The target is an FAD-binding oxidoreductase from Verrucomicrobiaceae.

Target sequence: MSPASPSSLPVLIVGGGLAGTAVAWQCWARSVPFLVVDPGEAETTSRVAAGLVTPITGQRLKVSWRLEELLPEARAFYQRMEEQVGGTFYHPSPMVRLFSNERELKFWGLRREEADIQRWADTTSPDASVDASVFHNELGGFGQPDAAWLDTVTYLAASKEFFSAKGCWHTGAFKDDELDVSQEAVKWQGNVYAAVVLCRGAEERHDSRFFPWLQWDCARGVIADVRADYREHRMVQRGGWMQPRGDDGIYRAGSTYEFDFTRSLEESTEELRGKLQVLLKVPFEILSSQTGIRPIVKRQQLIVGRHPVHERVLILNGLGSKGVLRAPFFSRMLVEHVLDGAPIEAEVDVRANG

Starting minibinder sequence: MKELLDELKEEGDDEELEEIRKEVDKDYRKMQYMRGQLQELVKEEKDKGNSEEAEEFKKLFDKFFKKADKVFDEIYEEYFKDEYEDELEF

Structure prediction before any mutation:
Amino acid sequence: MSPASPSSLPVLIVGGGLAGTAVAWQCWARSVPFLVVDPGEAETTSRVAAGLVTPITGQRLKVSWRLEELLPEARAFYQRMEEQVGGTFYHPSPMVRLFSNERELKFWGLRREEADIQRWADTTSPDASVDASVFHNELGGFGQPDAAWLDTVTYLAASKEFFSAKGCWHTGAFKDDELDVSQEAVKWQGNVYAAVVLCRGAEERHDSRFFPWLQWDCARGVIADVRADYREHRMVQRGGWMQPRGDDGIYRAGSTYEFDFTRSLEESTEELRGKLQVLLKVPFEILSSQTGIRPIVKRQQLIVGRHPVHERVLILNGLGSKGVLRAPFFSRMLVEHVLDGAPIEAEVDVRANG
Amino acid sequence: MKELLDELKEEGDDEELEEIRKEVDKDYRKMQYMRGQLQELVKEEKDKGNSEEAEEFKKLFDKFFKKADKVFDEIYEEYFKDEYEDELEF
Repeated sequence: MSPASPSSLPVLIVGGGLAGTAVAWQCWARSVPFLVVDPGEAETTSRVAAGLVTPITGQRLKVSWRLEELLPEARAFYQRMEEQVGGTFYHPSPMVRLFSNERELKFWGLRREEADIQRWADTTSPDASVDASVFHNELGGFGQPDAAWLDTVTYLAASKEFFSAKGCWHTGAFKDDELDVSQEAVKWQGNVYAAVVLCRGAEERHDSRFFPWLQWDCARGVIADVRADYREHRMVQRGGWMQPRGDDGIYRAGSTYEFDFTRSLEESTEELRGKLQVLLKVPFEILSSQTGIRPIVKRQQLIVGRHPVHERVLILNGLGSKGVLRAPFFSRMLVEHVLDGAPIEAEVDVRANG
Repeated sequence: MKELLDELKEEGDDEELEEIRKEVDKDYRKMQYMRGQLQELVKEEKDKGNSEEAEEFKKLFDKFFKKADKVFDEIYEEYFKDEYEDELEF
């Protein structure tokens, strides 16, 4: 079935974060009519996130899942969006990863000889060559020259402004019970749509009408603006991380990984302060902090596809901390599925069984 | 399974562990998809007026899926947790 036919019923996209904005851009590129619905809140997970793309990731120091496919597409996607809206928000930015404990160093010993690690890690430079008067570097580290970050606030604001000017953006609340789904169409607030794409991030975990069987492992994280008087143009990670945002001594820093959502902002910020104290040897000042919730579906890299019964209901979610890297590729997969009947890969298919 | 996974982990055979993880993930996803289908069937039967029968059926499959979830939780916690989480990024 092709709900977004040339006969012009639009696609309803619920959520204007990284997932929904990417779906909107894919619809735009295919000349598919759509409407994004987003409540317009200033502090959301996508806007709090630092937007990091790190080729080698995790405690076991592995190349990020499907990096070879996902990274070139993400780069091209954001570059096209910069051209489309006349902005700058995707920033290639090297990262230095410093080992924070002996377990990481042990895994590095295992990983450093692997061909995929050698492709993405800088193992021939002096151990990240950080200033040892500024950073703790007792165990060494490695460089990640292909790391990057997306200025998510700028990207999302520019995208919203562009779509608003085209009549494709509605700031407002969405409630599941307003949606009338049938074999023929989706109806919402008196208008008719070919399909609805749910891109609500972690909010989908609360009383989901369409996907109540999904198991969530959402994790809260704190990110801060930090003043510190040092000069380093690379992002530096040792447990926590410091991300330069300019040359004014202000950095983004993160993060925590919290399952107790009743913790106060102050408690989370103090945990982050502790992480930064083992990263930095120099004084720093936390100027402000915010929290976001990583939308994590248990045992899924992400989820995409059609509801198993309601064919006109689709989802892109579960991007966790990797939305910048993953949203471009999988939003394209979703839109190609909707328009062209292209398959959804089994590993990520919300219906997936093999 | 655990004995094989223990041997592969001890030997540092990440490639074979990755292949097993993919198969375990496939089984887990099939289970969750089936759960979704059964939940929709329960809803459909309640709409037909068979609420008592639908609720009894739901209790049975919920018990089954809870036990199955526990098995997967143990395997993932022991062997595969790091493959899905990146505590350093946000």

All structures and binding effects described here come from computation rather than measurement.

## Mutant 1: M31W

M31 lies in the binder's second helix and makes no steady contact with the target. Replacing it with tryptophan is computed to be unfavorable, and the starting sequence remains the working design.

The mutant cannot be placed on the target with confidence, so there are no new contacts to interpret. A bulky indole ring may disturb the packing of the binder's own helices.

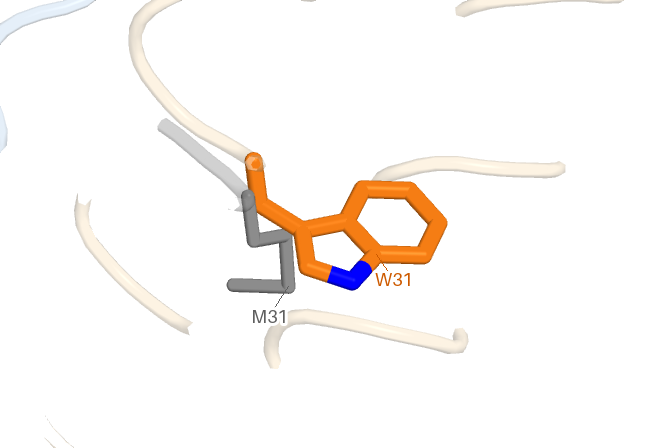
M31W, with no target residue near enough to draw; in the close-ups, the old side chain is gray, the new one orange and target residues blue. In every panel, a dashed line is a polar contact in that particular model; the discussion ignores those that don't recur across predictions.

## Mutant 2: Y28K/F90H

Binder Y28, in the second helix, rests against target K298 and R299. F90, the binder's last residue, lies among target T45, G221, I223, S255, G292 and R294 and forms a backbone hydrogen bond with A50. Changing them to lysine and histidine is expected to hurt, and the pair is dropped.

Again no reliable pose emerges. Lysine would bring positive charge beside two basic target residues, and histidine is smaller and more polar than phenylalanine. Either mutation, or both, could be responsible.

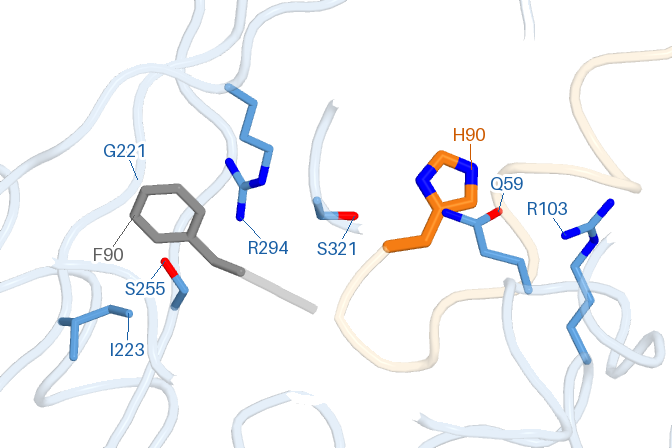
F90H, laid onto the earlier design's pose, with target residues including G221, I223, S255 and R294.

## Mutant 3: E83L

E83, toward the end of the binder's third helix, forms salt bridges with target R60 and K62. Leucine in its place is computed to be favorable, and this mutant becomes the working design.

L83 gives up the salt bridges and packs against target R60. Arginine has a hydrocarbon stretch below its charged tip that can support a nonpolar neighbor, and exposed salt bridges often contribute little because water competes for both partners.

The benefit may also arise farther away. Binder D25 gains a salt bridge with target R299, and the backbone of binder F72 hydrogen-bonds to the same arginine, although packing on target W213 and R351 is lost.

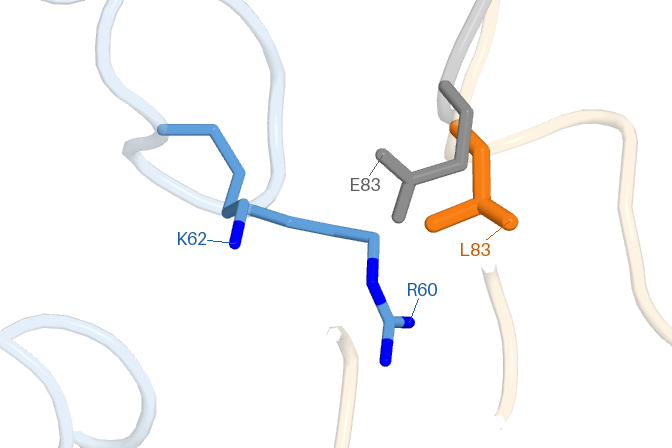
E83L, with target R60 and K62.

## Mutant 4: E89Y

Binder E89, next to the C terminus, hydrogen-bonds to target T54, forms a salt bridge with K322 and makes a backbone hydrogen bond to R294. With tyrosine here, predicted binding is essentially unchanged, so the working design keeps its glutamate.

Y89 retains the backbone bond, lies against target L52, T54 and T57, and hydrogen-bonds to Q237. In this pose, the new packing appears to offset the lost polar interactions and no more.

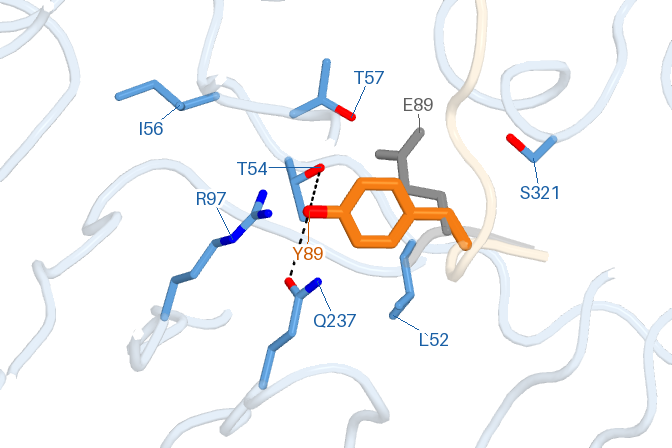
E89Y, with target residues including L52, T54, T57 and Q237.

## Mutant 5: Y28W

In the working design, binder Y28 packs against target R299. Enlarging it to tryptophan is expected to hurt, and tyrosine stays.

The complex has no trustworthy pose, so the cause is uncertain. Tryptophan commonly stacks well on arginine, but this site may need the narrower ring of tyrosine or its hydroxyl. Aromatic character alone does not seem sufficient.

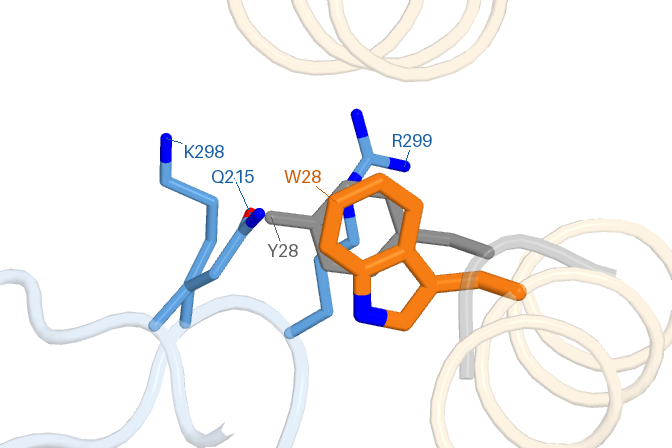
Y28W, with target Q215, K298 and R299.

## Mutant 6: L88M

L88, near the binder's C terminus, touches target R97 and G239, and its backbone hydrogen-bonds to W241. Methionine is computed to be neutral and is not adopted.

M88 keeps the backbone bond and the contact with target R97, while trading G239 for G58 and Q237. The two side chains are similar in size and both nonpolar, which probably makes them interchangeable here.

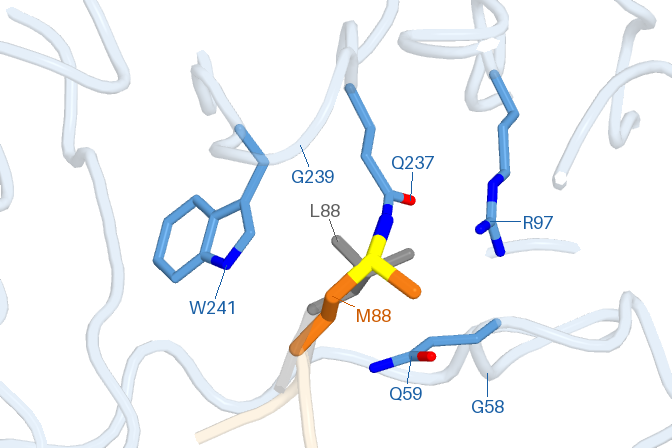
L88M, with target residues including G58, R97, Q237, G239 and W241.

## Mutant 7: K81R

K81, in the binder's third helix, has no lasting contact with the target. Mutation to arginine is expected to make little difference, and the working design stays as it is.

R81 forms a salt bridge with target D217 and packs on F259, and binder Y76 also reaches D217. Meanwhile, binder R29, K30 and D82 lose contacts with target Q300, N353 and R60, respectively. The gains and losses may cancel, so a new salt bridge has to be judged alongside the rest of the interface.

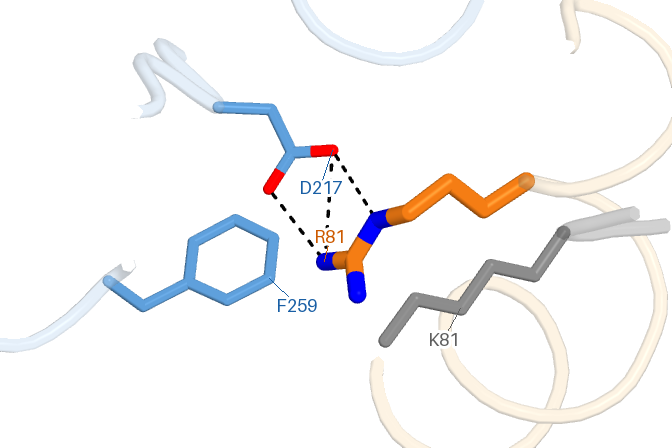
K81R, with target D217 and F259.

## Mutant 8: Q39I/F90N

Q39, in the binder's second helix, has had no steady target contact since E83L. Binder F90 still occupies the site lined by target T45, G221, I223, S255 and R294. Introducing isoleucine and asparagine together is computed to be strongly favorable, and both enter the working design.

I39 packs against target P212 and W213, whose rings offer a natural surface for a branched nonpolar side chain. Contacts also form along the same helix: binder Y28 hydrogen-bonds to target Q215, Q32 makes a backbone hydrogen bond with W213, and R29 packs on E347. Binder D25 loses its salt bridge with target R299.

N90 gives up the phenylalanine's packing, instead touching target S321 and hydrogen-bonding through its backbone to R294. Isoleucine may anchor the helix, while the small polar terminal residue may let the binder's tail settle differently. Because the mutations arrive together, the credit cannot be divided.

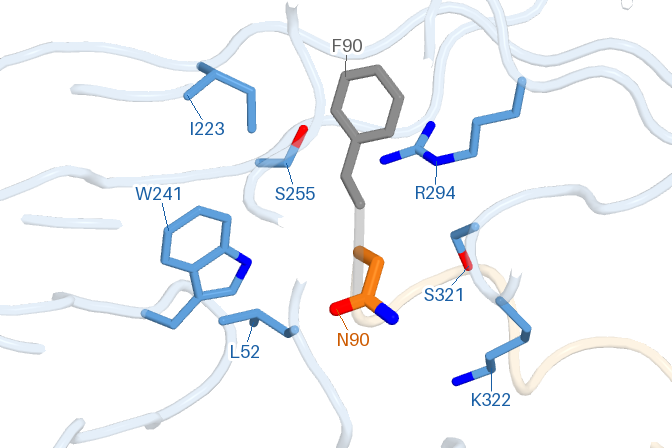
F90N, with target residues including I223, S255, R294, S321 and K322.

## Mutant 9: E89Y

Tyrosine is tried again at binder position 89, whose surroundings have changed. E89 now hydrogen-bonds to target T57 and the backbone of G58, forms a salt bridge with R97 and makes a backbone hydrogen bond to W241. In this background the mutation is expected to help, and it joins the working design.

The pose shifts, and Y89 settles among target A219, Y257, F259 and I296, with hydrogen bonds to the backbone of D217 and, through its own backbone, to Y257. This largely nonpolar site suits a ring tipped with a hydroxyl. Binder Y84 also gains hydrogen bonds to target D217 and the backbone of R299, and binder Y28 packs on target K298.

The same mutation was neutral in mutant 4, where the ring lay elsewhere. Its value seems to depend on which site the rest of the binder lets it reach.

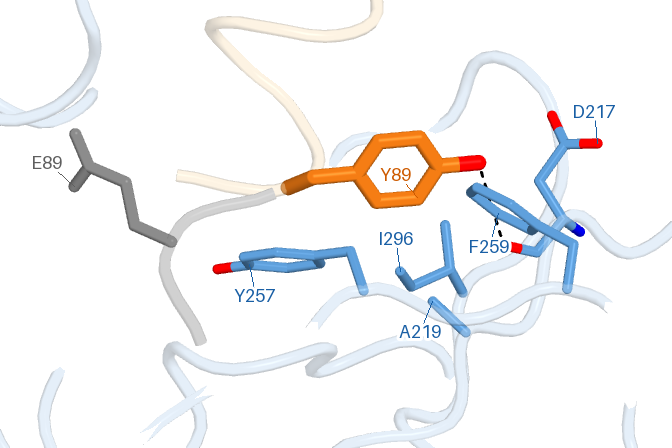
E89Y, with the old binder laid onto the new pose, beside target D217, A219, Y257, F259 and I296.

## Mutant 10: L41E/D69N

L41, in the binder's second helix, does not engage the target, while D69, in the third, hydrogen-bonds to target Q215. The change to glutamate and asparagine is computed to be strongly unfavorable, and neither is kept.

Neither new side chain makes a steady target contact, and the pose moves. Binder Y28 loses its interactions with target Q215 and K298, and binder Q32 loses its backbone bond with target W213. Asparagine may be a poorer partner for Q215 than the charged aspartate, and glutamate may disrupt nonpolar packing within the binder. This mutant cannot separate the two effects.

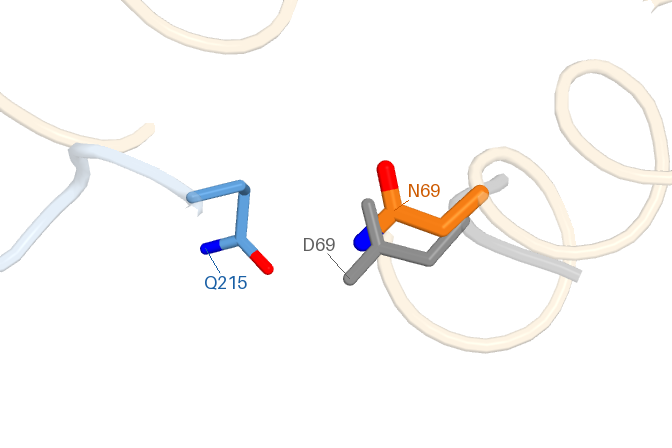
D69N, with target Q215.

## Mutant 11: R35Q/E77N

R35, in the binder's second helix, lies against target W213. E77, in the third, has no persistent target partner. Substituting glutamine and asparagine is expected to hurt badly, so the working design is retained.

Q35 still touches target W213, and N77 makes no steady contact. However, binder Y28 and D69 both lose their hydrogen bonds to target Q215, and Y28 leaves K298. Glutamine cannot reproduce the attraction between a positive charge and an aromatic ring, and asparagine favors helices less than glutamate does. Either could unsettle this region.

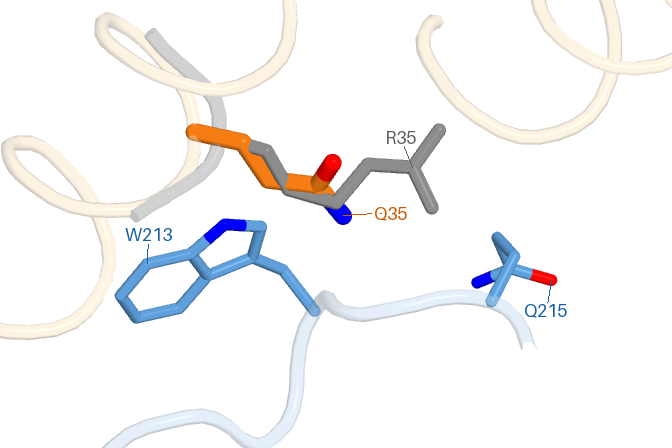
R35Q, with target W213 and Q215.

## Mutant 12: Y33M

Binder Y33, in the second helix, packs against target P308 and R351. Methionine at this position is computed to be unfavorable and is set aside.

M33 touches the same residues, and the only loss noted is a distant hydrogen bond between binder Y89 and the backbone of target D217. The local contacts therefore do not explain the result. A flat, rigid ring may simply fit against proline and arginine better than a flexible chain.

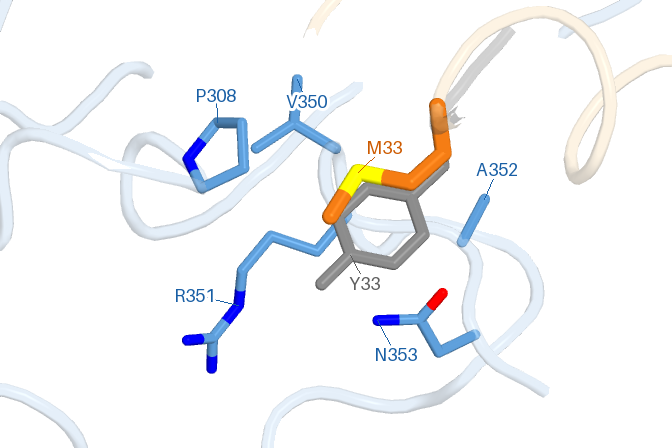
Y33M, with target P308, V350, R351, A352 and N353.

## Mutant 13: L60A/Y76S

Both positions lie in the binder's third helix, where L60 makes no steady target contact and Y76 packs on target R299. Shortening them to alanine and serine is expected to hurt, and the working design keeps the larger residues.

A60 likewise has no target partner, and S76 hydrogen-bonds to target R299. Binder D25 and F72 also gain contacts with that arginine, but binder Y28 and D69 lose their bonds to target Q215. A hydrogen bond may be a poor exchange for the ring's broad surface, or alanine may leave a cavity within the binder.

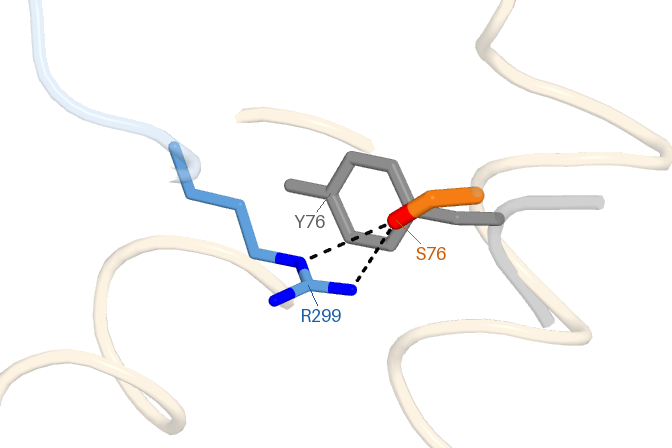
Y76S, with target R299.

## Mutant 14: D69N/E85K

Binder D69, which hydrogen-bonds to target Q215, again becomes asparagine. This time it is paired with a charge reversal at binder E85, a third-helix residue with no steady target contact. The combination is computed to be unfavorable and is discarded.

Neither N69 nor K85 engages the target steadily. As in mutant 10, binder Y28 loses its bond to target Q215 and binder Q32 its backbone bond with target W213. New hydrogen bonds from binder R29 to target Q300 and the backbone of R299 apparently do not compensate. The repeated losses suggest that D69 supports this network, though D69N is not tested alone.

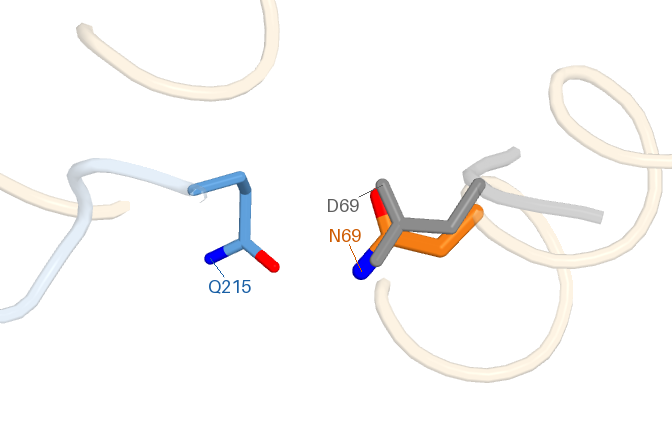
D69N, with target Q215.

## Mutant 15: R35Q

Binder R35, which rests on target W213, now becomes glutamine without an accompanying mutation. The effect is computed to be strongly unfavorable, and arginine remains.

Q35 keeps contact with target W213, but the pose shifts. Binder Q32 loses its hydrogen bond to the backbone of target W213, Y28 its packing on target K298, and Y84 its bond to target D217. R35Q alone is thus enough for a large predicted loss like that of mutant 11. The likely reason is that arginine's long, positively charged side chain holds the tryptophan ring in a way that a neutral amide cannot.

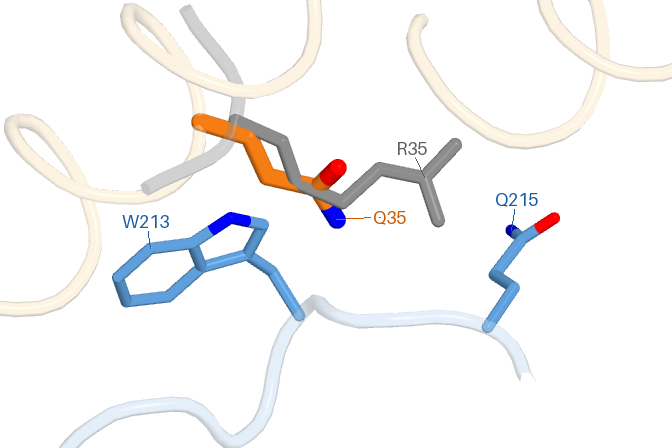
R35Q, with target W213 and Q215.

## The resulting design

The best design overall is mutant 9, which carries Q39I/E83L/E89Y/F90N. It is predicted to bind far better than the starting design, and its interface is modelled with confidence.

Final sequence: MKELLDELKEEGDDEELEEIRKEVDKDYRKMQYMRGQLIELVKEEKDKGNSEEAEEFKKLFDKFFKKADKVFDEIYEEYFKDLYEDELYN

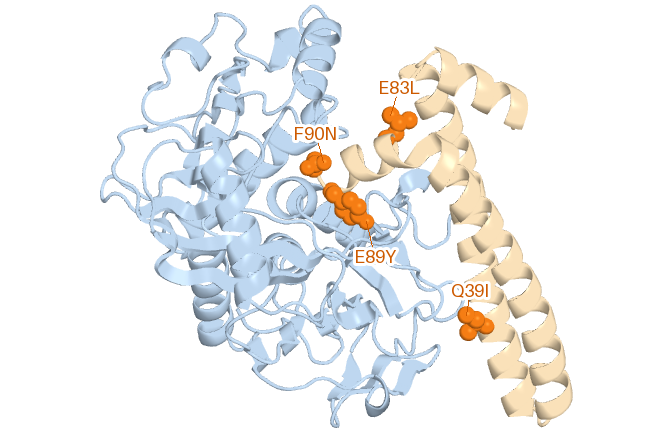
The whole final complex, with the target in pale blue, the binder in pale orange and side chains that differ from the start as orange spheres.

## What the target wants

The predictions favor a binder whose second helix holds the target loop from P212 to Q215. Arginine at binder position 35, against target W213, has the clearest support. Nonpolar I39 covers the neighboring surface, although its benefit was seen only together with F90N. Binder Y28 and D69 hydrogen-bond to target Q215, and several unfavorable mutants lose these bonds.

Tyrosine is favored at binder position 28, beside target K298 and R299, and at position 33, against target P308 and R351. The case for binder Y76 on target R299 is less certain. Near the C terminus, the predictions favor leucine at binder position 83 against target R60, and tyrosine at 89 when it can reach target A219, Y257, F259 and I296. Position 90 accepts a small polar residue, and position 88 took leucine or methionine equally well in the earlier pose.

The predictions argue against glutamine at binder position 35, tryptophan at 28 or 31, methionine at 33 and, more tentatively, asparagine at 69. They also give little reason to pursue salt bridges for their own sake, since adding one at position 81 brought no computed gain, while the favorable mutations at 83 and 89 both replaced salt bridges with packing.